Q: The target is a PadR family transcriptional regulator from Methylococcaceae, with this sequence: MTKPTQQKLVTLGDLEKFILLAILNNRNYCYGVEIKNNIKERIDKDISVGALYTTLDRLENKGLVKAELGEATEERGGRAKKYFQVTALGQKTLYASLREVAQMQTNSKPIAI

The starting binder is: SSSSDDEKRRRIRRLAARAYDLVDKIQDAYEKAEEDGGDDEEAAKRLRELAPAAIDVFWDVWRFYLRNNDDDDDDDDDDDDDDD

The predicted pose of the binder on its target:
Amino acid sequence: MTKPTQQKLVTLGDLEKFILLAILNNRNYCYGVEIKNNIKERIDKDISVGALYTTLDRLENKGLVKAELGEATEERGGRAKKYFQVTALGQKTLYASLREVAQMQTNSKPIAI
Amino acid sequence: SSSSDDEKRRRIRRLAARAYDLVDKIQDAYEKAEEDGGDDEEAAKRLRELAPAAIDVFWDVWRFYLRNNDDDDDDDDDDDDDDD
């Protein structure tokens, strides 16, 4: 009986997929605000800042995203903003998940009877 | 006539088939790179060539997936009939 997720799961939620795609779409190196903006531009979905960072933490804990401290921008140096990158495992996981979505679209609709 | 619904479904299927093909090639490249780790230059080159297109197509597939069965006004005929 497994309580915690055991990193073997390749199942990604929709928001996790959007975030991974957005990071890759931004040169695989971007701030959270860029992730949010990219998702809004591509699919007109306005995710909350809280949902964004909660999900980024989850992805980081799964090893699918890594965060690096960047230079302090408008804030203090010790509080530098995090840059996000999709790891090799994250890319593999994302593409496997997107393959499932593509399969759903190619044969997901039975002929209406 | 019901051309609008047929065209929307045909467009989604084309996008999904292309996305599936691209991801299948990417998965193969990842498998080869992970397995031998050295003699995989063709797979790595193919991955670099395919990834931007796959990302772009998957944004489009995902957009239509979220809106499937919707009755939004998608009758702009975005097939190749436009001369743009």
């Amino acid at each position: 009986m497994t309580k915690p997720t055991q990193q073997k799961l390749v199942t990604l939620g929709d928001l996790e997929k959007f975030i991974l795609l957005a990071i890759l779409n931004n040169r695989n190196y971007c701030y959270g605000v860029e992730i949010k903006n990219n998702i809004k531009e591509r699919i007109d979905k306005d995710i909350s800042v809280g949902a964004l960072y909660t999900t980024l933490d989850r992805l980081e804990n799964k090893g699918l995203v890594k965060a690096e401290l960047g230079e302090a921008t408008e804030e203090r140096g010790g509080r530098a903003k995090k840059y996000f990158q999709v790891t090799a495992l994250g890319q593999k996981t994302l593409y496997a998940s997107l393959r499932e979505v593509a399969q759903m679209q190619t044969n997901s609709k039975p002929i209406a009877i | 006539s019901s051309s609008s619904d047929d065209e929307k479904r045909r467009r989604i299927r084309r996008l999904a088939a292309r996305a599936y093909d691209l991801v299948d090639k990417i998965q193969d490249a990842y498998e080869k790179a992970e397995e031998d780790g050295g003699d995989d230059e063709e797979a790595a080159k193919r991955l670099r060539e395919l990834a931007p297109a796959a990302i772009d197509v998957f944004w489009d597939v995902w957009r239509f997936y979220l809106r499937n069965n919707d009755d939004d006004d998608d009758d702009d005929d975005d097939d190749d009939d436009d001369d743009d």

A: Every structure and binding outcome here comes from computation, not from experimental measurement.

Q: What does p.Glu34Asp do to the binder?

A: It ranks about the same. The mutation shortens an acidic side chain in the first helix, and neither version can be placed reliably on the target. The template, meaning the best design so far, remains the starting sequence.

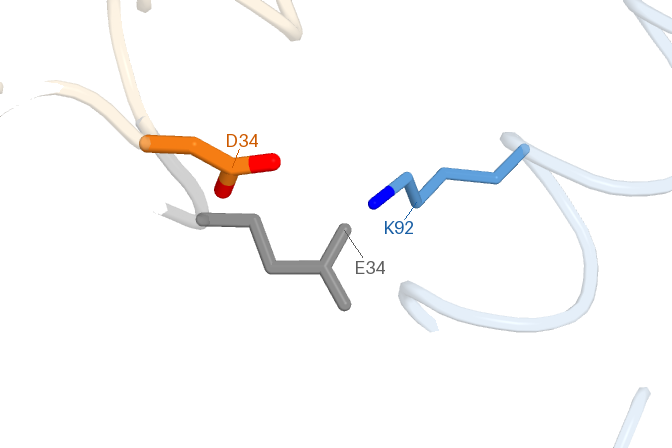
Binder p.Glu34Asp near target Lys92, with the old side chain gray, the new one orange and target residues blue. Only one of the repeated predictions is pictured each time, with dashes for its possible hydrogen bonds; some don't hold up in repeat predictions, and the text doesn't count them.

Q: And p.Ile12Val/p.Tyr20Phe/p.Leu66Ser?

A: The ranking hardly moves, so the template stays. The first helix loses a methyl group and a hydroxyl, and the second trades a hydrophobic side chain for a small polar one, but no dependable binding mode emerges.

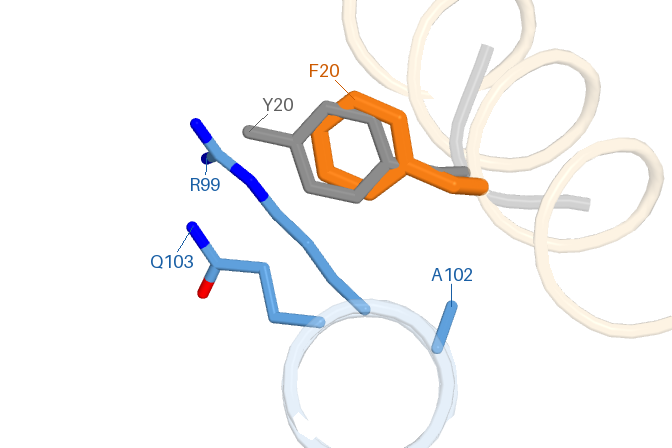
Binder p.Tyr20Phe with target Arg99, Ala102 and Gln103.

Q: How does p.Ala17Leu/p.Glu34Val/p.Asn68Gln fare?

A: This mutant is roughly level with the template and is set aside. Extra hydrophobic surface at binder positions 17 and 34 leaves the placement uncertain.

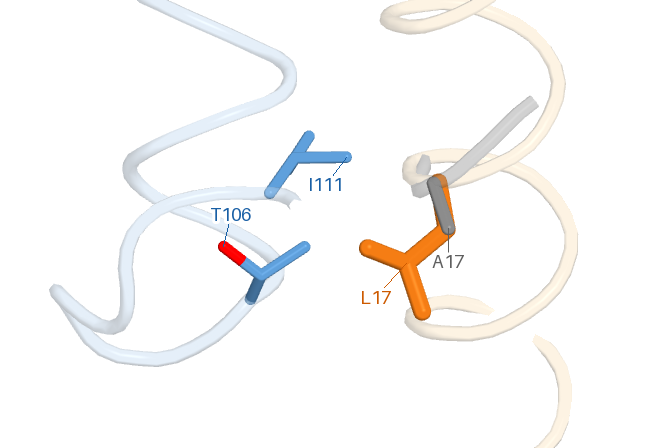
Binder p.Ala17Leu with target Thr106 and Ile111.

Q: What about p.Ala17Glu/p.Glu34Asp?

A: It is predicted to be harmless but no help, and is not kept. Neither an acid nor leucine at binder position 17 has produced an interface to interpret.

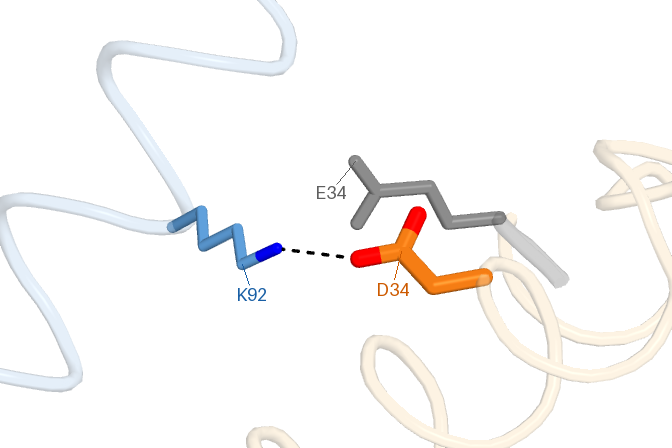
Binder p.Glu34Asp with target Lys92.

Q: And p.Ile55Leu/p.Asp60Gln?

A: The rank is essentially unchanged, and the template stands. Reshaping a hydrophobic side chain and removing a charge in the second helix still leaves the complex unresolved.

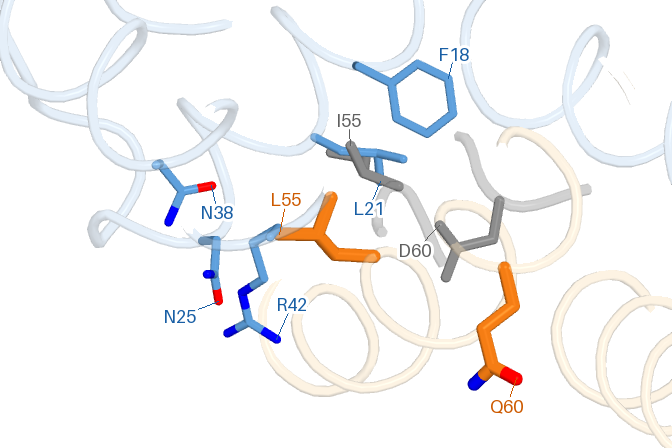
Binder p.Ile55Leu/p.Asp60Gln with target Phe18, Leu21 and Arg42, the old binder overlaid on the new pose.

Q: What happens with p.Tyr20Leu/p.Tyr30Phe/p.Asp78Pro?

A: This mutant ranks higher and becomes the template. The binder now has a credible position, with its first helix along a target helix. Binder Leu20 rests against target Arg99, Ala102 and Gln103, and binder Phe30 against target Gln91 and Lys92. Pro78, in the binder's tail, makes no lasting contact.

Both helix mutations remove a hydroxyl, which plausibly suits a surface made of alanine and the carbon stems of long polar side chains. Since the mutations arrive together, none can take sole credit.

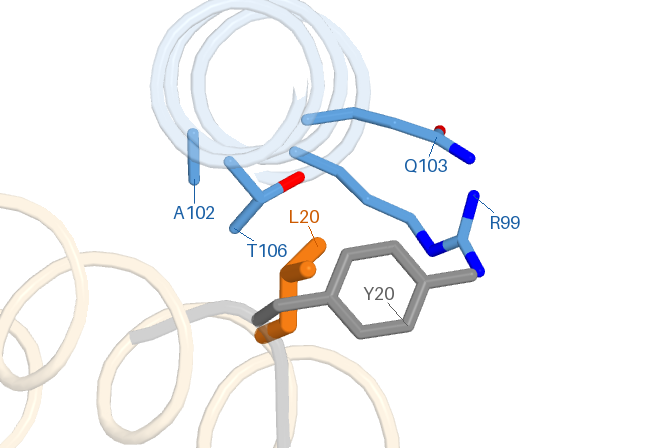
Binder p.Tyr20Leu with target Arg99, Ala102, Gln103 and Thr106.

Q: How about p.Arg9Glu/p.Gln27His/p.Arg63Tyr?

A: It is predicted to bind far worse and is dropped. In the template, binder Arg9 leans on target Ile111, binder Gln27 grazes target Ala96 and Arg99, and binder Arg63 hydrogen-bonds to the backbone of target Arg42. The mutant has no reliable placement at all. A charge reversal, a rigid ring near the target helix or the loss of that bond could each contribute.

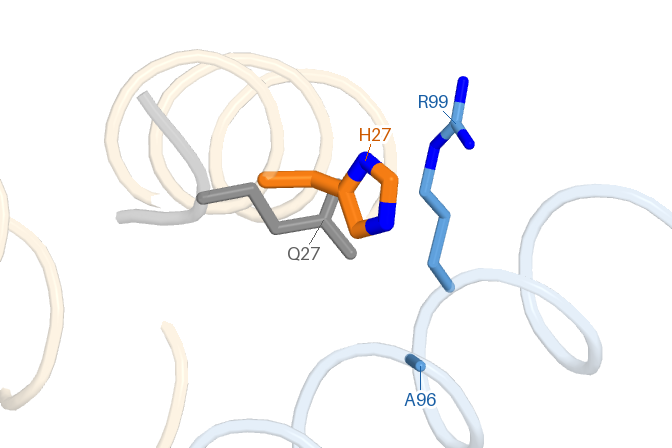
Binder p.Gln27His with target Ala96 and Arg99.

Q: And p.Glu34Met/p.Phe58Tyr/p.Arg63Lys?

A: That combination ranks lower, so the template stays. The binding mode again becomes uncertain. Methionine cannot keep the salt bridge from binder Glu34 to target Lys92, and lysine may not reproduce the bond from binder Arg63 to the target backbone. Binder Phe58, which lies against target Leu98 and Ala102 in the template, also gains a hydroxyl, but the effects cannot be separated.

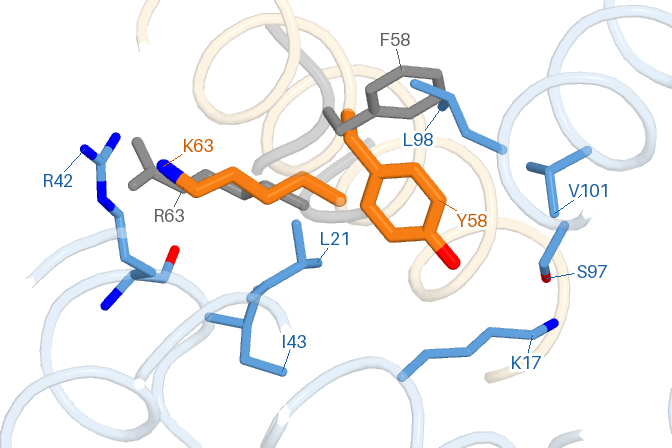
Binder p.Phe58Tyr/p.Arg63Lys with target Leu21, Arg42, Ile43 and Leu98.

Q: What does p.Ile55Ala/p.Trp59Phe/p.Trp62Ala do?

A: It is predicted to be harmful and is not carried forward. Every mutation shrinks a side chain on the second helix. Binder Ile55 touches target Leu21, Leu24 and Asn25, whereas alanine reaches only Asn25. Phenylalanine at binder 59 keeps target Leu21, Ala22, Arg42 and Ile43 but loses Phe18 and Ile39. Alanine at binder 62 keeps target Phe18 and gives up Lys17 and Val101. The combined loss of hydrophobic packing is the likely cost, though not every mutation need be harmful alone.

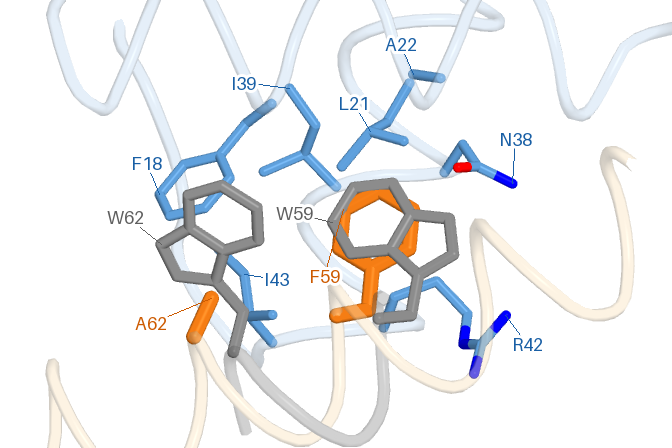
Binder p.Trp59Phe/p.Trp62Ala with target Phe18, Leu21, Ile39, Arg42 and Ile43.

Q: And p.Ala19Leu?

A: Predicted binding improves, and this mutant is the new template. Binder Ala19 only brushes target Ala102, while leucine is long enough to settle against it, probably filling the space that such a small target residue leaves. This single mutation earns the credit, even though the second helix sheds some contacts: binder Ile55 leaves target Asn25, binder Trp59 leaves target Ala22, and binder Phe58 shifts from target Ala102 to Val101.

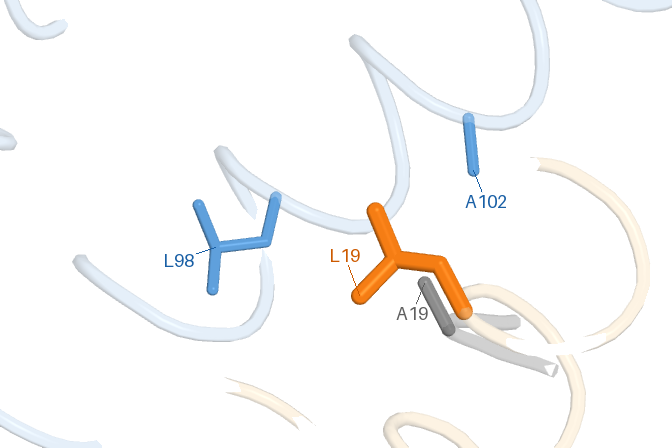
Binder p.Ala19Leu with target Leu98 and Ala102.

Q: How does p.Ala16Trp/p.Ala51Gln/p.Trp59Phe fare?

A: It ranks higher, and all three mutations join the template. Binder Trp16 keeps alanine's contacts with target Ala102 and Gln105 and extends to Val101. Where binder Ala51 scarcely reaches target Tyr95, glutamine lies against it and hydrogen-bonds to target Gln91. Binder Phe59 holds target Leu21, Arg42 and Ile43 but loses Phe18.

Elsewhere, binder Ile55 regains target Asn25, binder Arg63 bonds to the backbone of target Arg42, and binder Phe58 loses target Val101. The extra reach at the former alanines may explain the gain.

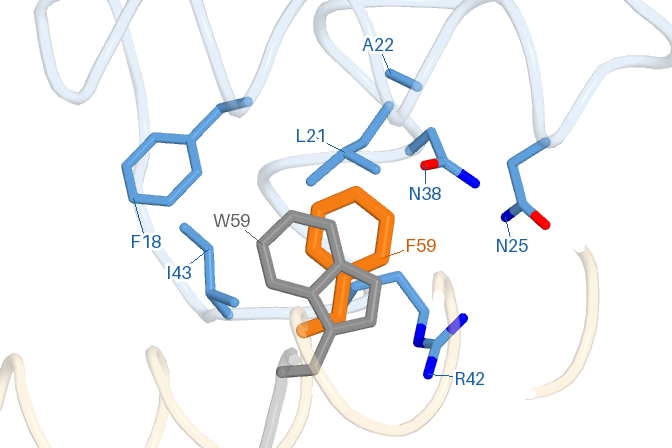
Binder p.Trp59Phe with target Phe18, Leu21, Arg42 and Ile43.

Q: What about p.Arg13Tyr/p.Phe58Tyr?

A: The pair is predicted to be helpful and is kept. Binder Arg13 only skims target Thr106 and Ser108, whereas tyrosine sits against Thr106 and hydrogen-bonds to its backbone. At binder 58, either ring contacts target Phe18, Leu21 and Leu98. That points to binder Tyr13 as the likelier contributor, without isolating it, and suggests that binder Tyr58 need not be what hurt the earlier mutant carrying it.

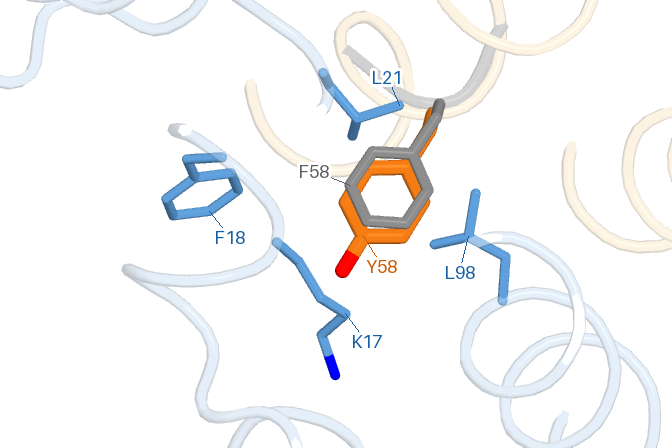
Binder p.Phe58Tyr with target Lys17, Phe18, Leu21 and Leu98.

Q: And p.Trp16Tyr?

A: This ranks lower, so tryptophan stays. Tyrosine touches the same target residues, Val101, Ala102 and Gln105, but its smaller ring may cover them less fully. Binder Tyr13 also loses its bond to the backbone of target Thr106, and binder Trp62 replaces binder Leu66 against target Ile43, hinting at a shift in how the helices sit.

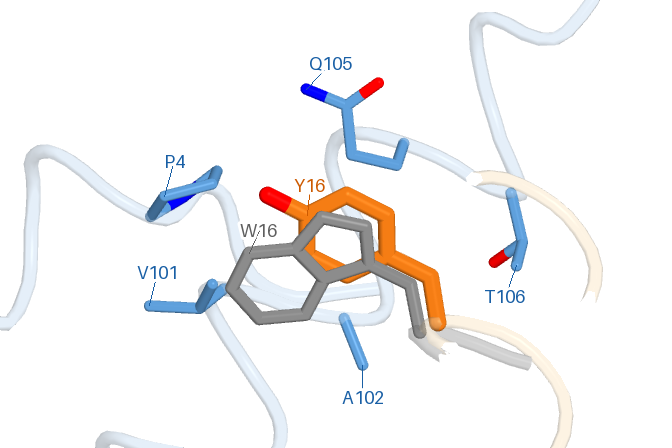
Binder p.Trp16Tyr with target Val101, Ala102, Gln105 and Thr106.

Q: What does p.Arg63Leu do?

A: It is predicted to be harmless, with no gain, and the template keeps arginine. In this template binder Arg63 is only in glancing contact with target Arg42 and Ile43. Leucine fits against target Ile43, but that apparently adds little.

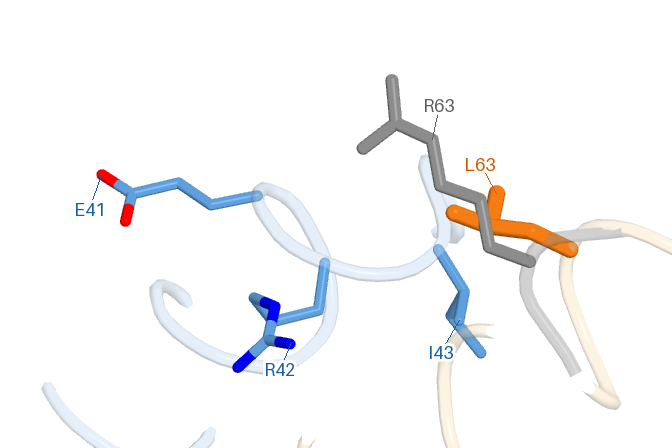
Binder p.Arg63Leu with target Glu41, Arg42 and Ile43.

Q: How about p.Gln27Leu/p.Trp62Ala/p.Asp80Asn?

A: The mutant is predicted to bind better and takes over as template. Binder Gln27 hardly engages target Tyr95, Ala96 and Arg99, while leucine nestles against Tyr95 and Arg99. An aromatic ring and an arginine's carbon stem are plausible partners for a nonpolar side chain. Binder Ala62 still touches target Phe18, so the tryptophan seems dispensable here, and binder position 80 has no stable contact before or after. The contacts favor Leu27 as the explanation, although no mutant tests it alone.

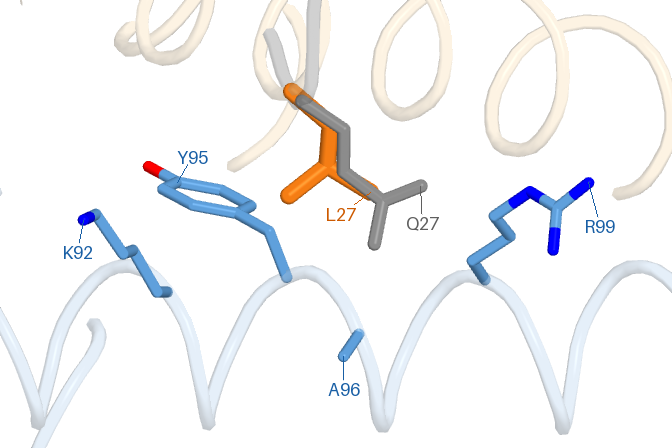
Binder p.Gln27Leu with target Lys92, Tyr95, Ala96 and Arg99.

Q: And p.Asp79Phe?

A: It makes no real difference to the rank and is left out. Neither residue at this spot in the binder's tail holds on to the target, so the added ring has no evident partner.

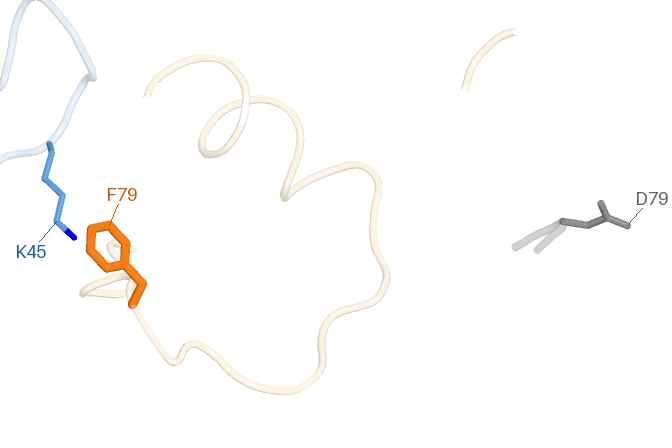
Binder p.Asp79Phe with target Lys45, the old binder overlaid on the new pose.

Q: What happens with p.Asp24Arg/p.Phe30Met/p.Asn69Pro?

A: It ranks about level, and the template is unchanged. Binder Asp24 forms a salt bridge with target Arg99, whereas arginine merely grazes Arg99 and Gln103. Methionine at binder 30 keeps target Gln91 and exchanges Tyr95 for Lys92. Binder position 69 has no persistent contact either way, and binder Leu66 loses target Ile43. The contacts do not explain why these losses cost so little.

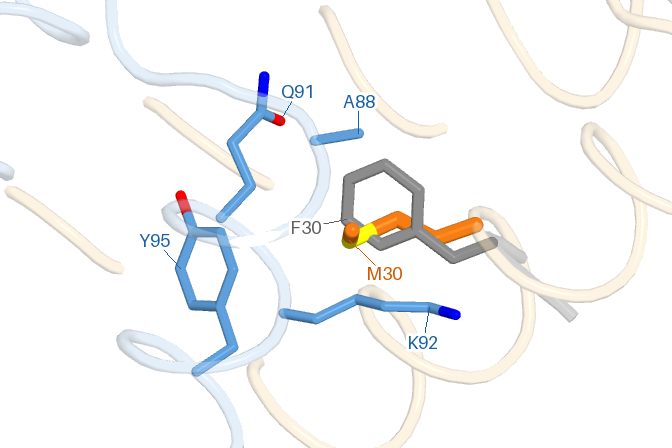
Binder p.Phe30Met with target Ala88, Gln91, Lys92 and Tyr95.

Q: Which design is best overall?

A: The template that gained Leu27, which ranks far higher than the start and has a confidently predicted interface. It carries p.Arg13Tyr/p.Ala16Trp/p.Ala19Leu/p.Tyr20Leu/p.Gln27Leu/p.Tyr30Phe/p.Ala51Gln/p.Phe58Tyr/p.Trp59Phe/p.Trp62Ala/p.Asp78Pro/p.Asp80Asn.

Its sequence is: SSSSDDEKRRRIYRLWARLLDLVDKILDAFEKAEEDGGDDEEAAKRLRELQPAAIDVYFDVARFYLRNNDDDDDDDDPDNDDDD

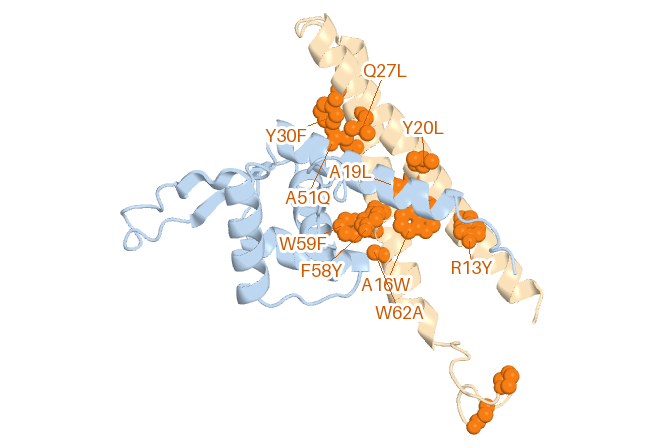
The final complex, with the target pale blue, the binder pale orange and side chains that differ from the start as orange spheres.

Q: What does this target want from a binder?

A: The predictions favor two helices with largely hydrophobic faces. On the first, binder Trp16 covers target Val101, Ala102 and Gln105, and binder Leu19 and Leu20 close around target Ala102. Binder Val23, Ile26, Leu27 and Phe30 continue the nonpolar stripe over target Tyr95. Tryptophan at 16 and leucine at 19 have the clearest support, from single mutations.

On the second helix, binder Ile55 and the aromatic Tyr58 and Phe59 cover the target patch around Phe18, Leu21 and Ile43, flanked by binder Ala62 and Leu66. Polar partners complete the modelled interface: binder Gln51 hydrogen-bonds to target Tyr95, and binder Asp24, Glu34 and Asp56 pair with target Arg99, Lys92 and Arg42, respectively, though the Asp24 bridge appears dispensable.

The predictions disfavor replacing binder Trp16 with tyrosine and shrinking binder 55, 59 and 62 together. They also count against the combinations that put glutamate at 9 with histidine at 27, or methionine at 34, each alongside other mutations. Added hydrophobic bulk at binder 63 or 79 brings no predicted gain; it is favored where it meets the target helix from Tyr95 to Gln105.